Client: The target is a DUF6455 domain-containing protein from Rhodobacterales, possibly just one domain of it: MTIREALGSFYAVREARLGQMGDMLDITGAMTALERGLCGDSELQSAVIRCLNCRNDEACKAWLAKAEHGAPPPSFCPNAQLFDGLRPR

The starting binder is this nanobody: QVQLQESGGGLVEAGGSLRLSCLGSGLTLSNYYMGWFRQAPGKEREFVASINRHGDRTNYADSVKGRFTISRDNAKNTVYLQMSSLKPEDTAVYYCAGFIPILGWVWGQGTQVTVSS

Backbone model:
């Protein structure tokens, strides 16, 4: 594996994690607030950092595969409080 | 460098149809939540339609529901907005947008849609 291939793999893993974050926002209904501009840039940047440092990747994948649309964010998610606050009431 | 390029806008009579396209370069759109927004002169940009990265869930603004359809073709790295039953109040610059969490919303340059009565 070359240095270029190792760097490519590194970016691919991060892109997949952020795809899961997008799925979480969609399924929980929190994405609606982002479509309306109701989440600040700094809050979103912090959420990205929390997601990239998250050690619950497999639990996240399993939850995303089974969750019904409108479900509250799972307690293992480091962004659960933020996303829950963004959901429609 | 990430870019979204809209195409397909133009002048159309009321009741007509247009299909807008959004091509991604430097970005694999299949990984991201995508949407269309529009801005009429003197108004704030407003949400029009969105589609999740898997293509199995869509949302629409009430003003376009039943008339517009968002779709994606991940093999072509492209998102579409099929607009039907167009009204003069649909006149706006239409923006493709992708939600890329590390960057936030990434916007295209927009394509003008003008609906004449």
């Amino acid at each position: 594996m070359t240095i270029r291939e190792a760097l490519g793999s590194f970016y691919a893993v991060r892109e997949a994690r952020l795809g899961q974050m997008g799925d979480m926002l969609d399924i929980t209904g929190a994405m609606t607030a982002l479509e309306r501009g109701l989440c600040g840039d700094s809050e979103l940047q912090s959420a990205v950092i929390r997601c990239l440092n998250c050690r619950n990747d497999e639990a996240c994948k399993a939850w995303l595969a089974k969750a019904e649309h409108g479900a509250p964010p799972p307690s293992f998610c480091p962004n659960a409080q933020l996303f829950d606050g963004l959901r429609p009431r | 460098q990430v870019q979204l390029q809209e195409s397909g806008g133009g002048l159309v009579e009321a009741g007509g149809s247009l299909r807008l396209s959004c091509l991604g370069s430097g970005l694999t759109l299949s990984n991201y939540y995508m949407g269309w927004f529009r801005q009429a002169p003197g108004k704030e940009r407003e949400f029009v339609a969105s589609i999740n990265r898997h293509g199995d869930r869509t949302n629409y603004a009430d003003s376009v529901k039943g008339r517009f359809t968002i779709s994606r073709d991940n093999a072509k790295n492209t998102v579409y907005l099929q607009m039907s039953s167009l009204k003069p109040e649909d006149t706006a610059v239409y923006y493709c947008a992708g939600f890329i969490p590390i960057l936030g919303w990434v916007w295209g340059q927009g394509t003008q849609v003008t609906v004449s009565s």

Where does it sit?

Consultant: On a mostly helical surface, where the target's acidic E15, D23, D26 and E35 accompany its nonpolar L18, L25, M31, L34, L44 and V48. Numbering is sequential along each chain and follows no antibody scheme. All structures and binding effects here are computed rather than measured.

Client: Each step mutates the parent, the best binder so far. What about T to E at position 28 with S to T at position 50?

Consultant: T28 in CDR1 grazes the target's E15, and S50 in CDR2 hydrogen-bonds to its E35. The pair ranks lower, with no reliable pose. Charge repulsion near E15 or crowding near E35 could be responsible.

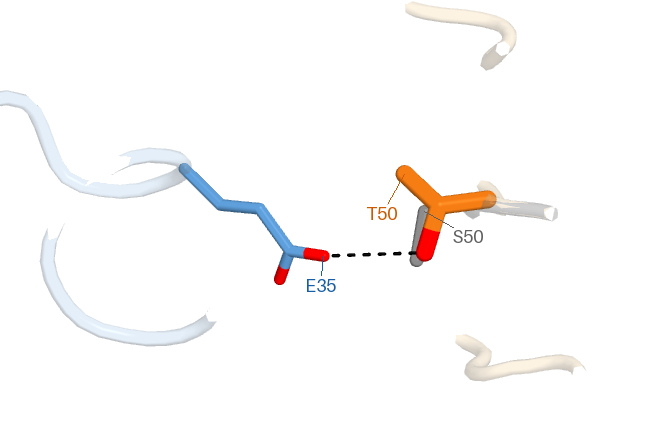
S to T at position 50 beside target E35, with the old side chain gray, the new one orange and target residues blue. Throughout, dashed lines are the polar contacts of just the one model drawn; some don't hold up in repeat predictions, and the text doesn't count them.

Client: And R to Q at position 57 with P to V at position 101?

Consultant: R57 in CDR2 forms a salt bridge with target D26 and hydrogen-bonds to H69, while P101 in CDR3 rests against target L18 and M21. Computed binding goes down sharply, and the binder's placement becomes uncertain. Losing the salt bridge is a plausible cause, though valine may contribute.

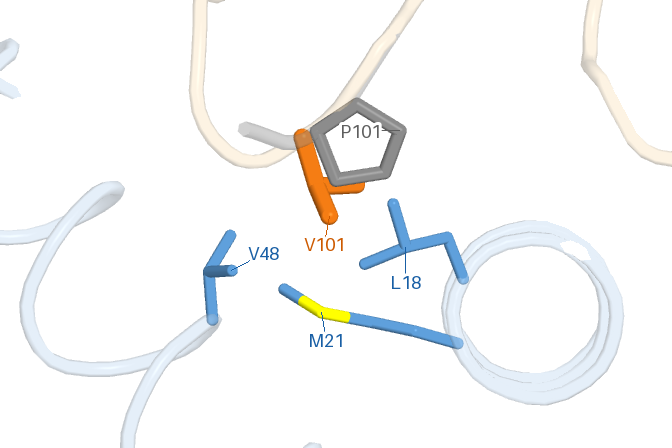
P to V at position 101, with target L18, M21 and V48.

Client: How about H to Y at position 54 and L to F at position 103?

Consultant: H54 in CDR2 hydrogen-bonds to target D23, and L103 in CDR3 has no lasting contact. This pair is predicted to stabilize the complex and becomes the parent. Y54 keeps the bond and also lies against D23, while F103 finds no regular partner. The larger ring at 54 may help, although Y32 and R53 on the binder lose some packing and neither mutation is tested alone.

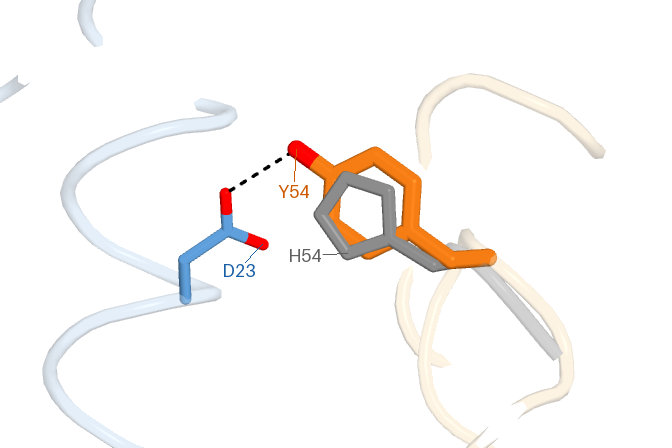
H to Y at position 54, with target D23.

Client: What of F to Y at position 99 plus W to S at position 105?

Consultant: In CDR3, F99 nestles among target L25, M31, L34 and L44, while W105 touches target E35 and hydrogen-bonds to the L34 backbone. These mutations are expected to hurt. Y99 meets only M31 and E35, and S105 holds no contact. Despite some new packing elsewhere, the more polar pair probably covers the hydrophobic patch less well.

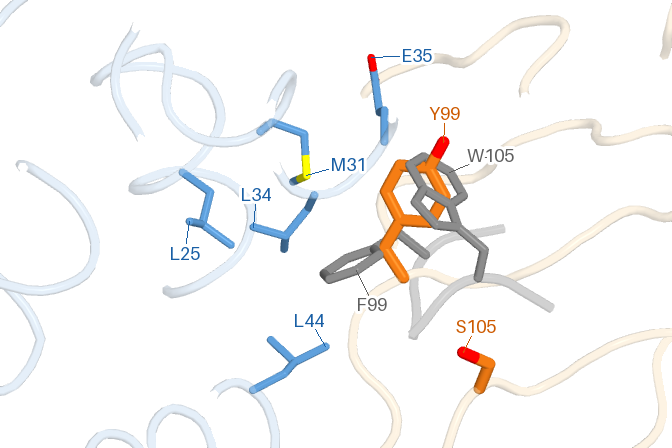
F to Y at position 99 and W to S at position 105, with target L25, M31, L34, E35 and L44.

Client: Y to T at position 33, together with N to L at position 59?

Consultant: Y33 in CDR1 and N59 in CDR2 both hydrogen-bond to target E35, and Y33 also leans on target D26 and M31. The variant ranks far lower and yields no dependable pose. Threonine is probably too short to replace tyrosine, and leucine's side chain cannot hydrogen-bond.

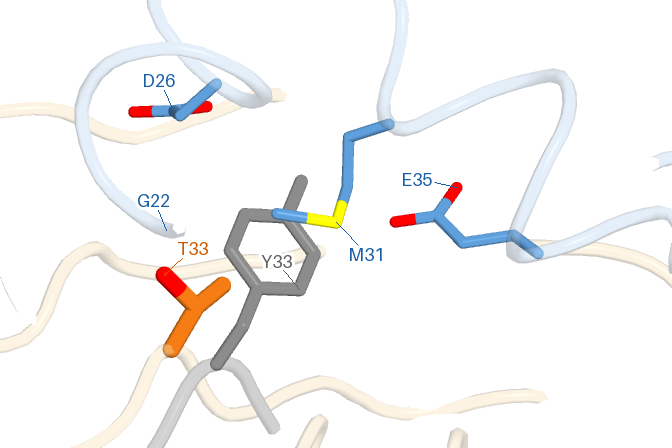
Y to T at position 33, with target G22, D26, M31 and E35.

Client: What happens with P to F at position 101 and I to G at position 102?

Consultant: P101 contacts target L18 and M21, and I102 contacts target V48. Computed binding goes down. F101 lies against target R14 and L18, while G102 only skims the surface. The ring may not repay the loss of isoleucine's packing, and the loop may become floppier.

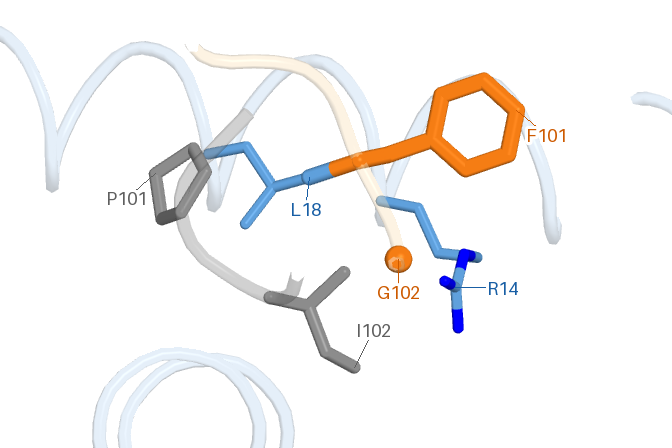
P to F at position 101 and I to G at position 102 near target R14 and L18, with the old binder overlaid on the new pose.

Client: And N to Y at position 52 with Y to H at position 54?

Consultant: In CDR2, N52 hydrogen-bonds to target D26 and Y54 to target D23. The pair is predicted to destabilize the complex greatly, leaving no trustworthy pose. Since the starting binder accommodates histidine at 54, I suspect the bulk of Y52.

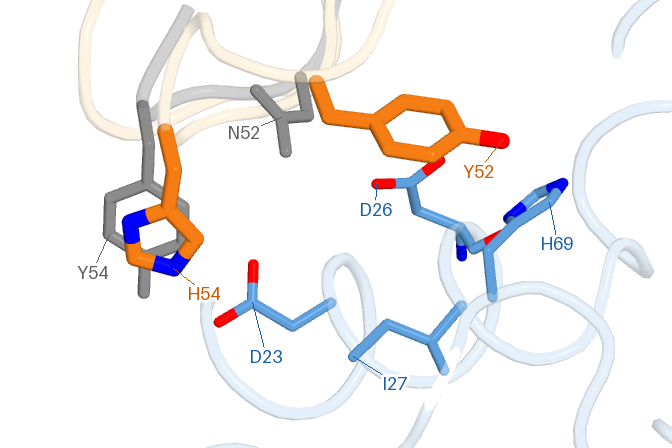
N to Y at position 52 and Y to H at position 54, overlaid on the parent's pose near target D23, D26, I27 and H69.

Client: Suppose Y to H at position 54 comes with R to L at position 53 instead?

Consultant: R53 lies against target G19 and forms a salt bridge with D23, the partner of Y54. This ranks far lower, and its pose is unresolved. Leucine cannot pair with aspartate, so the hold on D23 likely suffers.

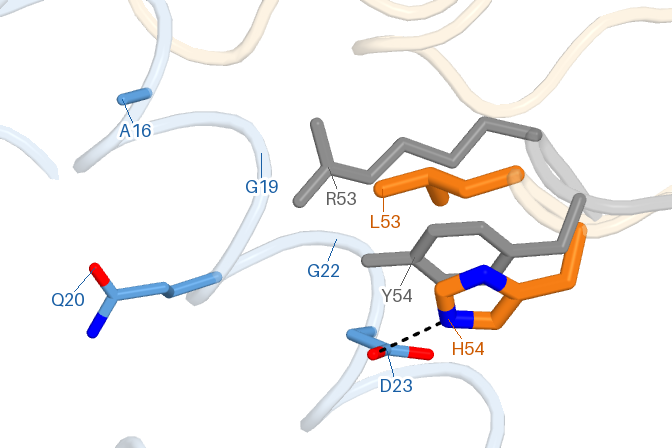
R to L at position 53 and Y to H at position 54, with target G19, Q20 and D23.

Client: What about F to I at position 99 and P to K at position 101?

Consultant: F99 sits among target L25, M31, L34 and L44, and P101 against target L18 and M21. Together they are predicted to boost binding, so both mutations carry forward. I99 touches just M31, and K101 has no persistent partner. Binder Y32 and R57 gain packing, but Y32, N52 and W105 lose hydrogen bonds. The contacts don't explain the gain.

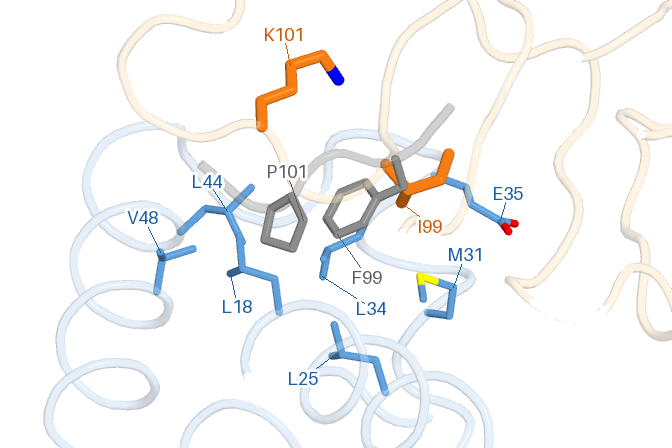
F to I at position 99 and P to K at position 101, with target L18, L25, M31, L34 and L44.

Client: And I to N at position 100 alone?

Consultant: I100 in CDR3 presses against target M21 and L25. The mutation is expected to hurt badly. N100 merely brushes target L18 and V48, and a polar amide probably suits these nonpolar surroundings poorly.

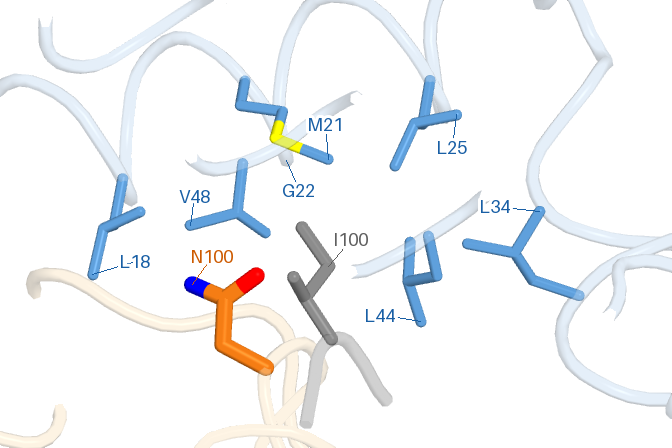
I to N at position 100, with target L18, M21, L25 and V48.

Client: What does R to L at position 53 do by itself?

Consultant: R53 still touches target G19 and pairs with D23. Computed binding goes down steeply, with no reliable pose. This isolates the arginine's importance, which likely comes from its charge and reach.

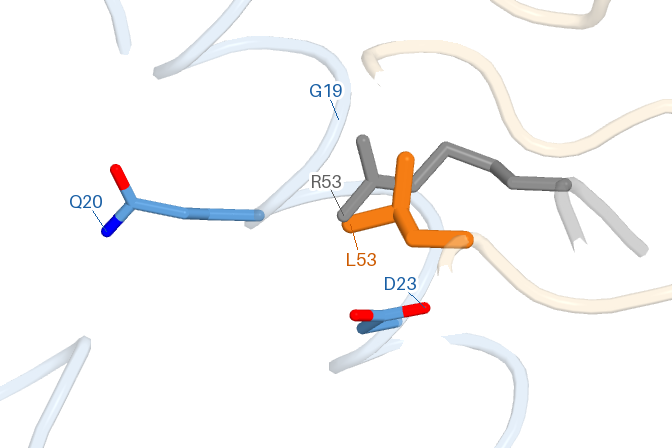
R to L at position 53, with target G19, Q20 and D23.

Client: How does I to L at position 100 fare?

Consultant: The parent's I100 contacts target M21 and L25. Leucine ranks higher and is kept. L100 only grazes target L18, but its neighbour I99 gains packing against target L44. Because asparagine also makes little contact yet ranks far lower, the benefit may lie in reshaping the loop while staying hydrophobic.

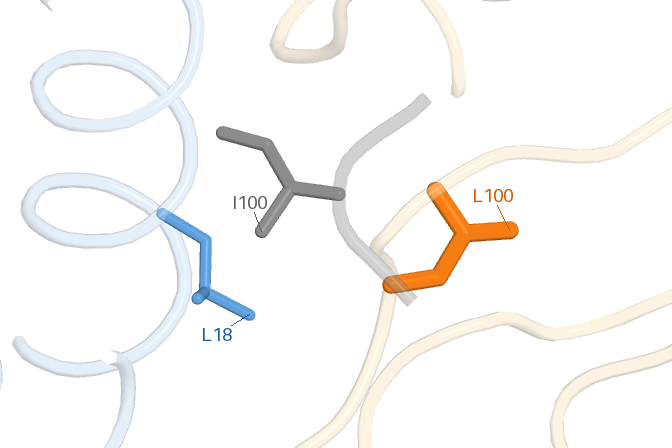
I to L at position 100 near target L18, with the old binder overlaid on the new pose.

Client: L to P at position 27 with Y to P at position 33?

Consultant: In CDR1, L27 lightly touches target E15, and Y33 rests on target D26 and M31. The prolines are predicted to diminish binding severely. The binder adopts a different pose, with P33 against target G37, L38 and G40, and P27 without a lasting contact. Losing the ring or distorting the backbone could explain the shift.

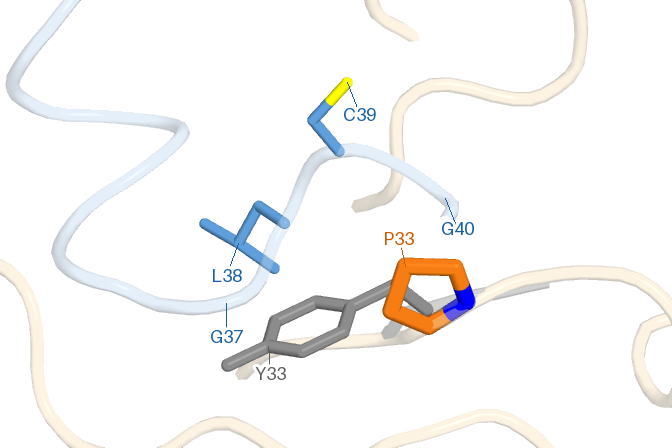
Y to P at position 33 near target G37, L38, C39 and G40, with the old binder overlaid on the new pose.

Client: What of R to N at position 53 and F to V at position 103?

Consultant: R53 pairs with target D23, and F103 by now lies against target Q45. The variant ranks far lower and cannot be placed with confidence. Short, neutral asparagine probably cannot replace the salt bridge, and valine may lose the Q45 contact.

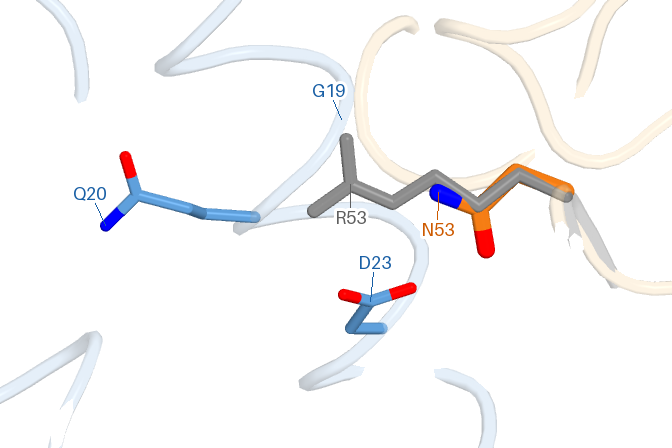
R to N at position 53, overlaid on the parent's pose near target G19, Q20 and D23.

Client: And S to G at position 30 with K to E at position 101?

Consultant: S30 in CDR1 has no regular partner, and K101 skims target L18 and V48. The pair is expected to help and joins the parent. G30 makes no lasting contact, while E101 brushes those same residues and target R14. Binder Y32 and Y33 regain hydrogen bonds to target E15 and E35, respectively. Glutamate may suit the positive R14 better than lysine does, but the contact is faint and glycine could matter too.

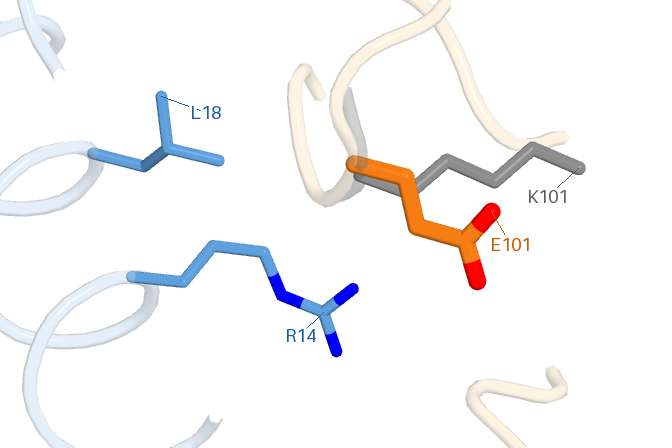
K to E at position 101, with target R14 and L18.

Client: What about R to D at position 57 and F to T at position 103?

Consultant: R57 forms a salt bridge with target D26 and hydrogen-bonds to H69, and F103 touches target Q45. These mutations are predicted to destabilize the complex strongly, and no clear pose emerges. An aspartate facing D26 would likely be repelled, though T103 may share the blame.

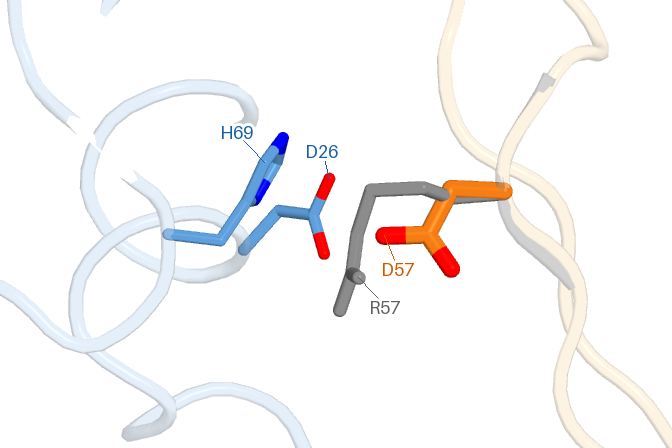
R to D at position 57, overlaid on the parent's pose near target D26 and H69.

Client: Which design is best overall?

Consultant: The parent carrying G30, Y54, I99, L100, E101 and F103. It ranks far higher than the start, and its interface is predicted with confidence: QVQLQESGGGLVEAGGSLRLSCLGSGLTLGNYYMGWFRQAPGKEREFVASINRYGDRTNYADSVKGRFTISRDNAKNTVYLQMSSLKPEDTAVYYCAGILEIFGWVWGQGTQVTVSS

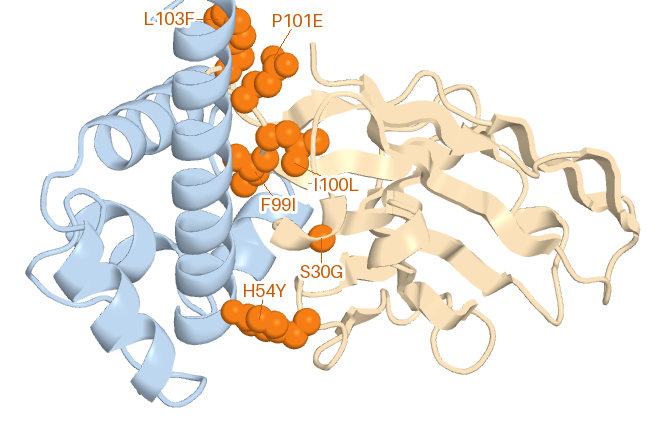
The whole final complex, with the target pale blue, the binder pale orange and side chains that differ from the start as orange spheres.

Client: So what does this target want from a binder?

Consultant: The predictions favor positive charges and hydrogen-bond donors facing its acidic residues. Binder R53 pairs with target D23, and binder R57 with target D26, with the evidence most direct for R53. The target's E15 takes hydrogen bonds from binder N31, Y32 and the T28 backbone. Its E35 takes them from binder Y33 and S50, with framework F37 and F47 packed alongside.

In CDR3, they favor mostly hydrophobic side chains: I99, I102, F103 and W105 cover the target's L34, L44, Q45 and I49, and leucine is preferred at binder position 100. Position 101 tolerates either charge.

They disfavor removing either arginine or putting a polar residue like asparagine at 100. Losing the ring at 33 or 105, adding bulk at 52 and placing glycine at 102 also look worth avoiding, though those warnings rest on paired mutations.